Q: The target is YfaZ from Oceanospirillales, and the binder is a 66-residue minibinder. What are the two sequences?

A: Each is numbered from 1 along its own chain.
Target, YfaZ: MRMLKSMTRAAVAALALAWAAPAFAGGSVDVALTHESIRGEHGAVRAGTAAYLTVGGWYHLDNGQMINAGFHAIDPQNSRPELVAGLGGKTYLFKASGEDTSVAIGLGGFARYQPPNLNGFGGEVQAYYAPQVLAFSSLDQFLDLQVRVSYEVLPQGRLFVGYSHIQADYSDSVAEMDSALTLGFRVRY
Binder, starting design: DDYYYDYYYYPGNPKELLKQMLPAMKASLPVFKDFLKKFGLEDDEEIKKLIESYEAFMEAVEAAAQ

In silico complex, binder last:
Amino acid sequence: MRMLKSMTRAAVAALALAWAAPAFAGGSVDVALTHESIRGEHGAVRAGTAAYLTVGGWYHLDNGQMINAGFHAIDPQNSRPELVAGLGGKTYLFKASGEDTSVAIGLGGFARYQPPNLNGFGGEVQAYYAPQVLAFSSLDQFLDLQVRVSYEVLPQGRLFVGYSHIQADYSDSVAEMDSALTLGFRVRY
Amino acid sequence: DDYYYDYYYYPGNPKELLKQMLPAMKASLPVFKDFLKKFGLEDDEEIKKLIESYEAFMEAVEAAAQ
């Protein structure tokens, strides 16, 4: 309890400092927790474009730490307002315990589906994959996968429960950085 | 609802961002606990650990937002 509480406070400070960088127009913030890790992400649409930009971080008590930044194309016409999807990629800089500091460029995207007929429920998937040509240093490949069910708790806030899988493959080992049930929220500001 | 405050507000510093996170964060926990009661999952050990982590994070956000 005391060790978890101290590490949680360090993670909050790191997330707050990451969000202190000069910001764009308003956006949203996700925080996802497992029993041993915390992940935060800030995302915003660049005004007047179809570009969705993200910056995020992840900290695990035992398995490592990571920062990332991403760029995605989204639907500029918002032709299906209940579905928000982006396609693009994320650059990752991370340290998996027992391995070298690694860099990966994961290709993929996300989809969020929040139909009005489900009484505030919705879902989300995020998937990014870095094959060997986009996995640098000692890294052979990298996978970042998030699946979530969400529920509207406030007009600007959604609760979610989901599953997080982050895996880095090296020549002689596989680092399963995170594979656990998540509890979290998203706030629009 | 105030339109410009709902969609275009940008917090000027990290404390204001944390203060904006707190209402949704606080509202989420009892809603999650109510779902657990509804599905009979209140006593699951892994979910209890997850709630403990969430509560610790919420306390840290409250402290950092002061």

Q: What does the site look like, and how far can these results be trusted?

A: It is mostly a strand surface, with nonpolar target residues such as V31, L33, L183, F185 and V187 beside polar and charged ones such as R2, H35, Q156 and R188. The binder has a tyrosine-rich N-terminal loop and two helices. Every structure and binding effect described here is a computational prediction, not a laboratory measurement. The starting design has no reliably predicted placement on the target.

Q: The first step is L50->V/A64->S, both in helix 2. What happens?

A: It is predicted to impair binding, so the starting design remains the running best. Neither version has a dependable pose, so contacts cannot explain the result.

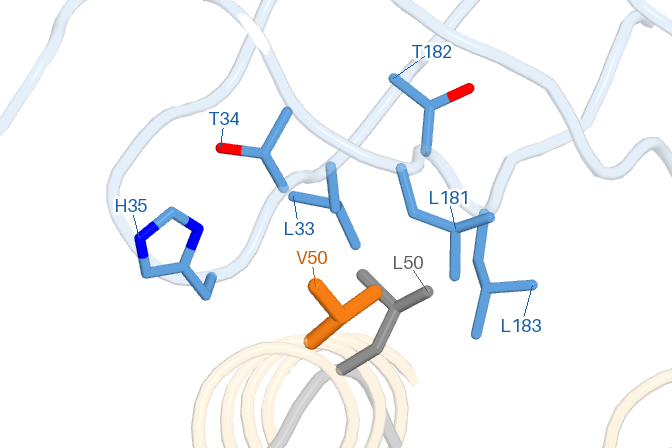
Binder edit L50->V near target residues L33, T34, H35, L181, T182 and L183, with the old side chain gray, the new one orange and the target blue. The close-ups each come from a single predicted structure, whose polar contacts are dashed; some don't hold up in repeat predictions, and the text doesn't count them.

Q: Next is P23->W in helix 1 with V61->K in helix 2. Does that pair help?

A: No, it underperforms in silico and is dropped. W is large and aromatic and K is charged, but without a trustworthy pose neither change can be tied to a target residue.

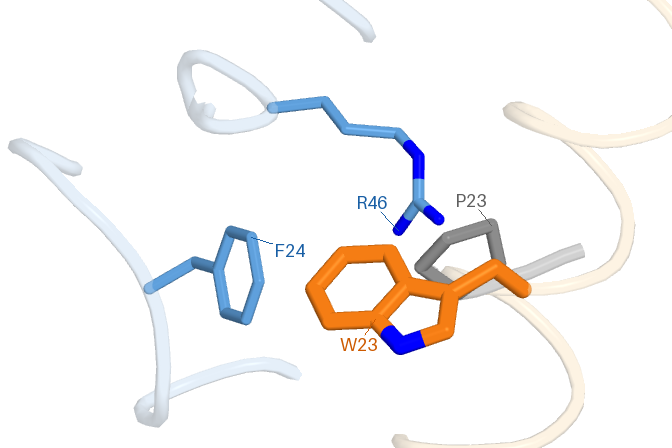
Binder edit P23->W near target residues F24 and R46, with the old binder laid onto the new pose.

Q: What about M25->S in helix 1 and F57->I in helix 2?

A: This step is predicted to bind worse than the running best, which is still the starting design. Both edits shrink a nonpolar side chain, though the uncertain placement leaves the cause open.

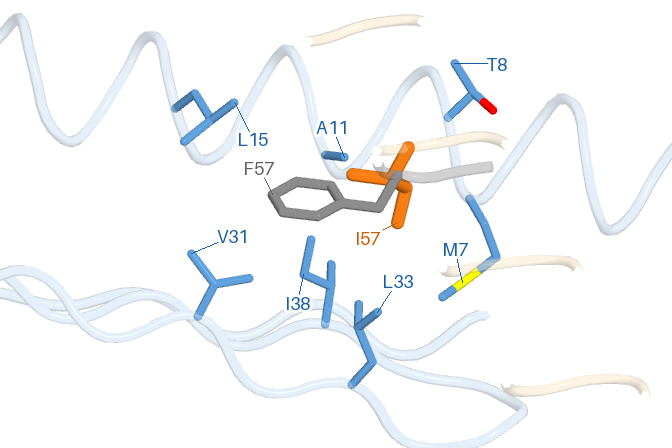
Binder edit F57->I near target residues M7, T8, A11, L15, V31, L33 and I38.

Q: L50->V returns, now with M21->L in helix 1. How does this combination do?

A: It is expected to reduce affinity, and neither edit is kept. L50->V now has two different partners behind it, but never stands alone, and there are still no reliable contacts to read.

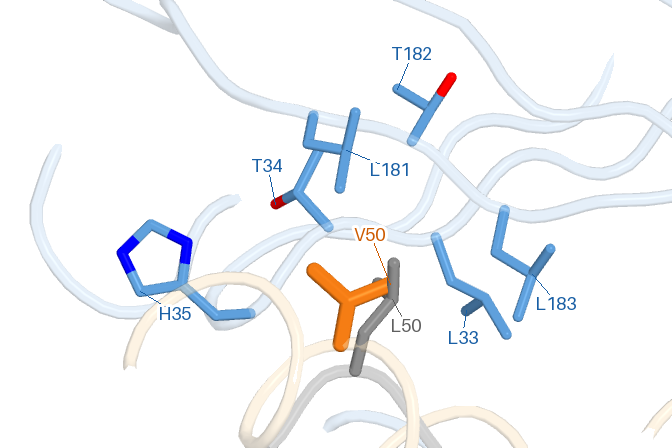
Binder edit L50->V near target residues L33, T34, H35, L181, T182 and L183.

Q: The next step is D2->Y in the N-terminal loop and S53->N in helix 2. What changes?

A: The pair is predicted to improve binding, and both edits carry forward. Binder Y2 only grazes target N78. Binder N53 sits against target L4, and its side chain hydrogen-bonds to the backbone of target T34 and H35. A polar amide suits exposed backbone, which may contribute, but the old contacts are unknown and the two edits are not separated.

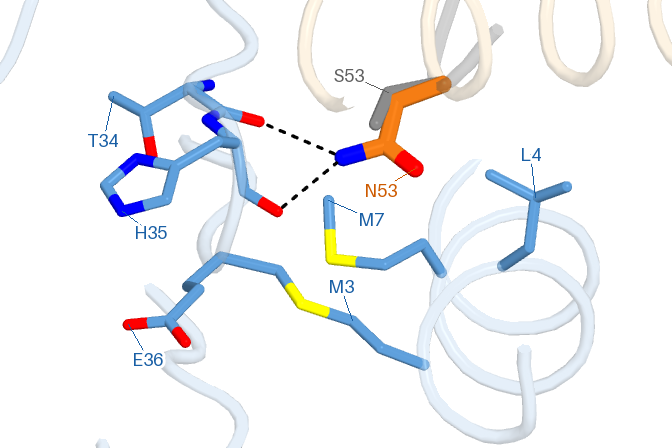
Binder edit S53->N near target residues M3, L4, M7, T34, H35 and E36.

Q: Now two neighbours in helix 2 change, A56->D/F57->L. What is the effect?

A: A large gain: the step is predicted to stabilize the complex strongly, and both edits join the running best. Binder A56 lies against target L4; D56 instead forms a salt bridge with target K5. Binder F57 touches target A11, V31, L33, I38 and F185, while L57 keeps V31, L33 and F185 and adds T8. The new pairing of opposite charges is a likely help, though the share owed to L57 is unknown.

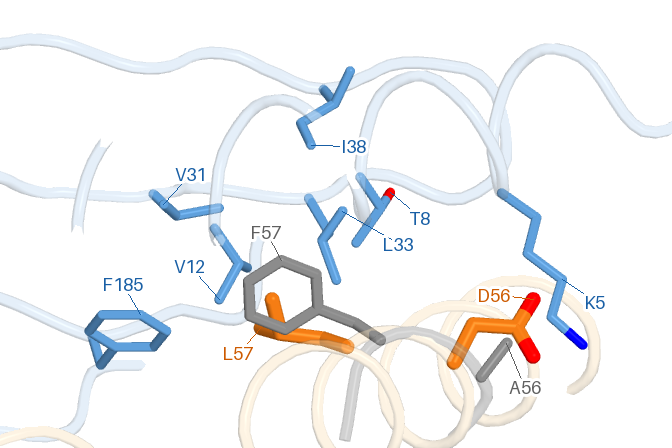
Binder edits F57->L and A56->D near target residues K5, T8, V12, V31, L33, I38 and F185.

Q: In helix 1, Q20->M/F35->M comes next. Does it hold up?

A: It is predicted to bind far worse, so Q20 and F35 stay. Binder position 20 swaps target L154 for target Y189, and position 35 has no lasting contact either way. The pose shifts, and binder M21 loses target L159 while L17 gains W19. These modest changes do not account for so large a drop.

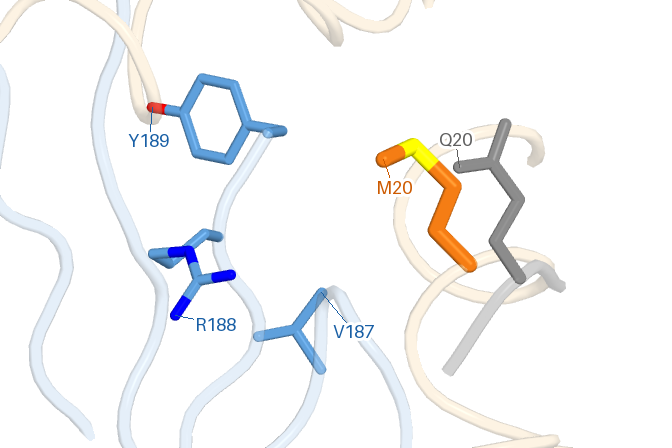
Binder edit Q20->M near target residues V187, R188 and Y189, with the old binder laid onto the new pose.

Q: Four edits arrive together: Y7->G in the loop, P23->E and A24->V in helix 1, and Y54->F in helix 2. What is the result?

A: The set strongly outperforms the running best in silico and replaces it, all four edits included. Binder A24 touches only target V153; V24 reaches Q156, G157, F185 and V187. Binder Y54 meets target L183, and F54 adds L33 and F185. E23 makes slight contact with target L154 and Q156, while position 7 touches nothing steadily. The pose also moves, and binder Q20 gains a hydrogen bond to target Q156. Larger or less polar side chains at 24 and 54 plausibly suit this nonpolar surface, but no single edit can be credited.

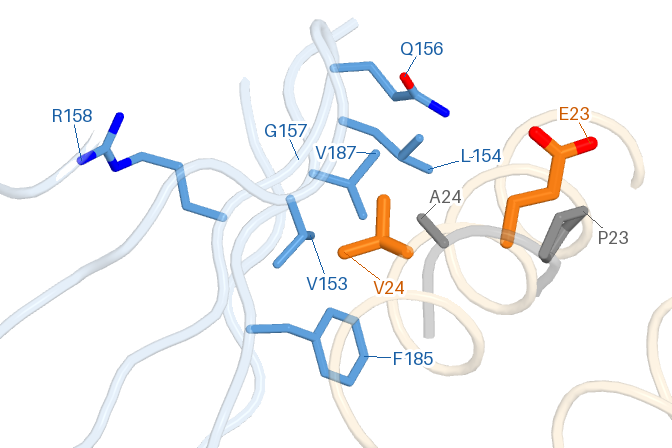
Binder edits A24->V and P23->E near target residues V153, L154, Q156, G157, R158, F185 and V187, with the old binder laid onto the new pose.

Q: What do N13->S in the loop and N53->K in helix 2 do?

A: They are expected to reduce affinity, and N13 and N53 are retained. Binder position 13 grazes target W19 before and after. K53 still touches target L4 and H35 but loses N53's hydrogen bonds to the backbone of T34 and H35, a plausible cost.

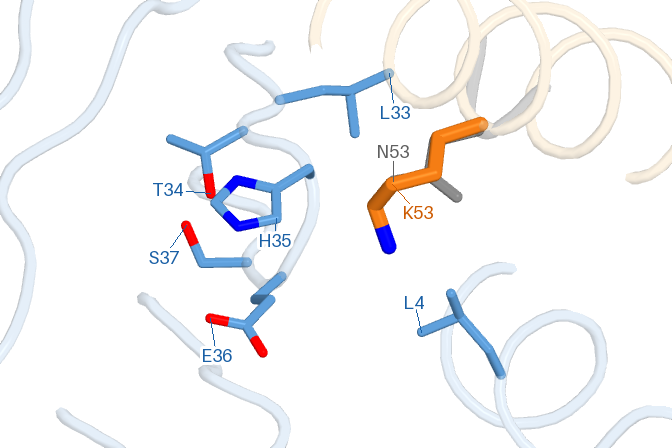
Binder edit N53->K near target residues L4, L33, T34, H35, E36 and S37.

Q: And E52->A/N53->T, both in helix 2?

A: This pair is predicted to destabilize the complex, so it is set aside. Binder E52 has a salt bridge with target R2, and A52 has no steady contact at all. T53 loses N53's backbone hydrogen bonds and its contact with target L4, resting on L33 instead. Losing charge pairing and hydrogen bonds together probably hurts, in unknown proportions.

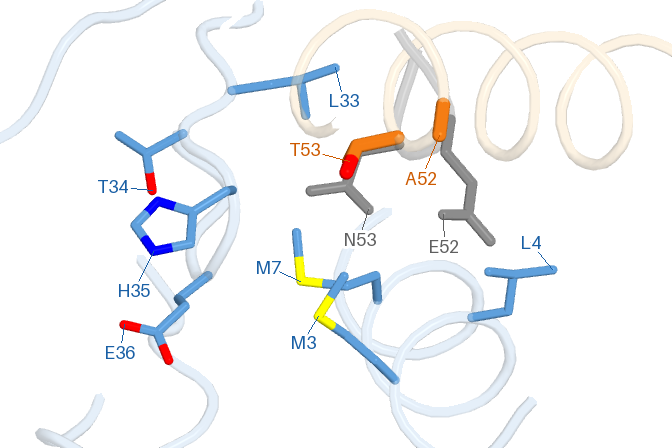
Binder edits N53->T and E52->A near target residues M3, L4, M7, L33, T34, H35 and E36.

Q: How does P11->M in the loop with S28->G in helix 1 compare?

A: It is predicted to bind about as well as the running best, which is left unchanged. Binder P11 touches target W19 and Y189; M11 keeps only Y189. S28 rests on target L159, while G28 just brushes L159 and V153. Binder F54 gains L159 as the pose shifts, so small losses and gains may offset each other.

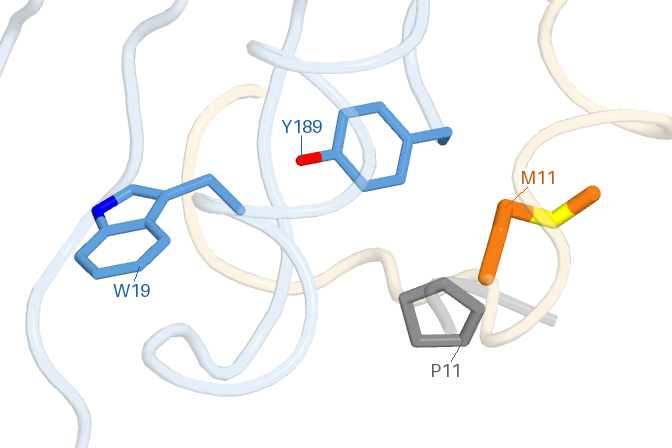
Binder edit P11->M near target residues W19 and Y189.

Q: What follows from N13->L in the loop and L57->K in helix 2?

A: The step is predicted to impair binding, and neither edit is taken up. Binder L57 touches target T8, V31, L33 and F185; K57 keeps L33, gains I38 and loses the rest. L13 gives up N13's slight touch on target W19. A charged lysine is probably a poor match for this nonpolar patch, although the pose moves too.

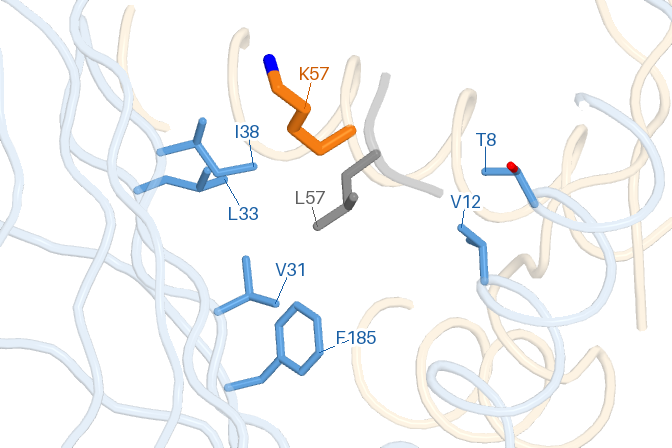
Binder edit L57->K near target residues T8, V12, V31, L33, I38 and F185.

Q: Next come D6->G in the loop and A60->I in helix 2. Better or worse?

A: Better: the pair is expected to enhance affinity, and both edits enter the running best. Binder A60 sits against target R9, whereas I60 meets target L4, a nonpolar match that may help. Position 6 has no steady contact in either form. The pose shifts, with binder Y8 gaining target Q156 and Y10 gaining Y189, while P11 and P14 lose W19. The benefit cannot be assigned to one edit.

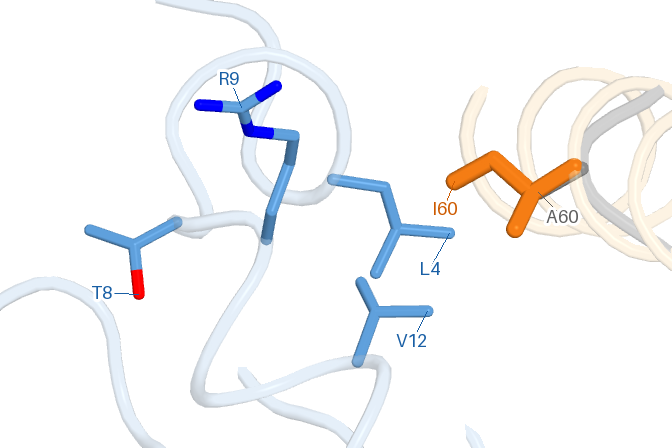
Binder edit A60->I near target residues L4, T8, R9 and V12.

Q: D1->P is joined by L17->K and V24->L in helix 1 and L57->A in helix 2. What does this set do?

A: It is predicted to bind far worse, and the reliable pose disappears. The running best therefore keeps binder L17 on target W19 and Y189, V24 on Q156, G157, F185 and V187, and L57 on L4 and I38. Putting a charge at 17 and trimming 57 both seem unfavourable, but the edits cannot be untangled.

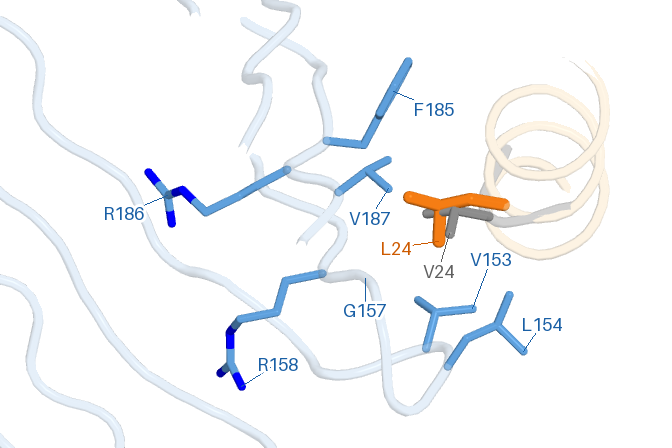
Binder edit V24->L near target residues V153, L154, G157, R158, F185, R186 and V187.

Q: What about D1->E/Y2->R in the loop with Q20->M/V24->I in helix 1?

A: The step underperforms in silico, and all four edits are discarded. Binder Y2 packs against and hydrogen-bonds to target R188; R2 barely meets it, as two positive charges might be expected to do. M20 trades Q20's hydrogen bond to target Q156 for contacts with Q156, V187 and Y189. I24 touches the same target residues as V24, so its contacts reveal no fault.

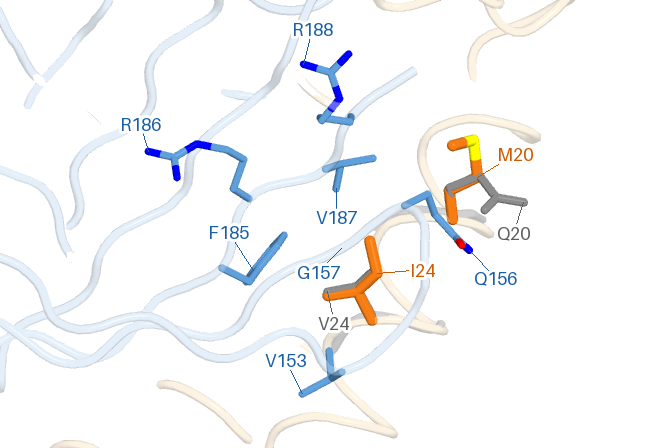
Binder edits V24->I and Q20->M near target residues V153, Q156, G157, F185, R186, V187 and R188.

Q: Does Y9->F in the loop with M21->W in helix 1 fare any differently?

A: It is predicted to bind worse, and Y9 and M21 stay. Binder M21 touches target W19, F185 and V187; W21 gives up W19 but adds V29 and V31. F9 loses a faint contact with target Y189, and binder Y8 loses Q156. The contacts do not clearly explain the decline.

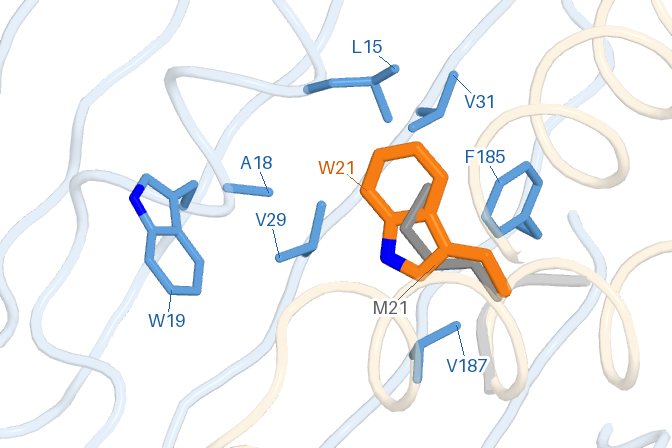
Binder edit M21->W near target residues L15, A18, W19, V29, V31, F185 and V187.

Q: Then Y3->I/Y5->Q in the loop, M25->D in helix 1 and F54->I in helix 2?

A: Together they are predicted to destabilize the complex, and none is adopted. Binder Y3 leaves target N78 as I3 finds V45, Y52 and V84. Q5 loses Y5's contact with target G26. D25 still meets F185, as M25 does, but now with a charge. I54 keeps L183 and loses L33 and F185. Less nonpolar contact at 54 and a charge at 25 are plausible costs.

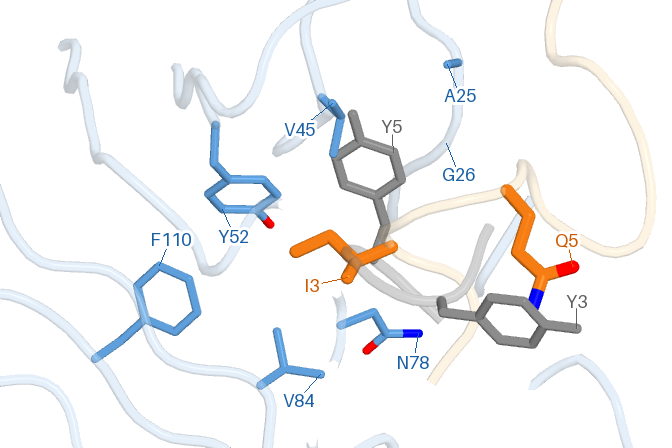
Binder edits Y3->I and Y5->Q near target residues A25, G26, V45, Y52, N78, V84 and F110.

Q: And E46->D/E59->D, both in helix 2?

A: This pair is expected to reduce affinity, so both glutamates remain. Binder D46 still touches target H35, but D59 loses E59's light contact with K5. Elsewhere, binder D56 loses its salt bridge with target R2 and L50 loses L181. Aspartate keeps the charge on a shorter side chain, which may reach less well.

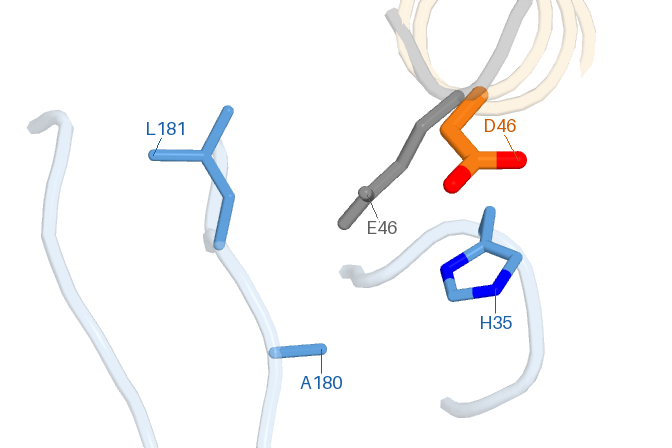
Binder edit E46->D near target residues H35, A180 and L181.

Q: Which design finishes as the overall best?

A: The one reached with D6->G/A60->I. It also carries D2->Y, S53->N, A56->D, F57->L, Y7->G, P23->E, A24->V and Y54->F. It is predicted to bind far better than the starting design, with a confident interface.
Binder, final design: DYYYYGGYYYPGNPKELLKQMLEVMKASLPVFKDFLKKFGLEDDEEIKKLIENFEDLMEIVEAAAQ

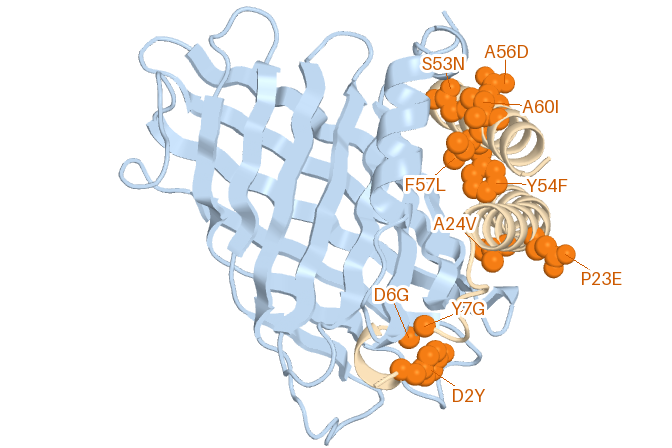
The whole final complex, with the target pale blue, the binder pale orange and the side chains that differ from the start as orange spheres.

Q: What does this target want from a binder?

A: The predictions favor nonpolar side chains along the helix faces that meet the strands. In helix 1, L17, M21, V24 and M25 cover target W19, F185 and V187; in helix 2, L50, F54, L57 and I60 cover L4, I38, L33, L181 and L183. Charge looks risky here: K at 17 or 57 and D at 25 all appear in losing steps. Size and shape may matter too, since W at 21, L or I at 24, and A at 57 also fall in losing sets.

Polar groups are favored where they have partners. N53 bonds to the backbone of target T34 and H35, and both K and T there come with losses. E52 pairs with target R2, and D56 with R2 while lying near K5, so acids suit this basic corner. Q20 bonds to target Q156, and both steps with M there do worse. In the loop, Y2 on target R188 looks preferable to R.

P11 and S28 seem more tolerant, at least when changed together. Every step combines edits, so these are leanings for single positions, not proofs.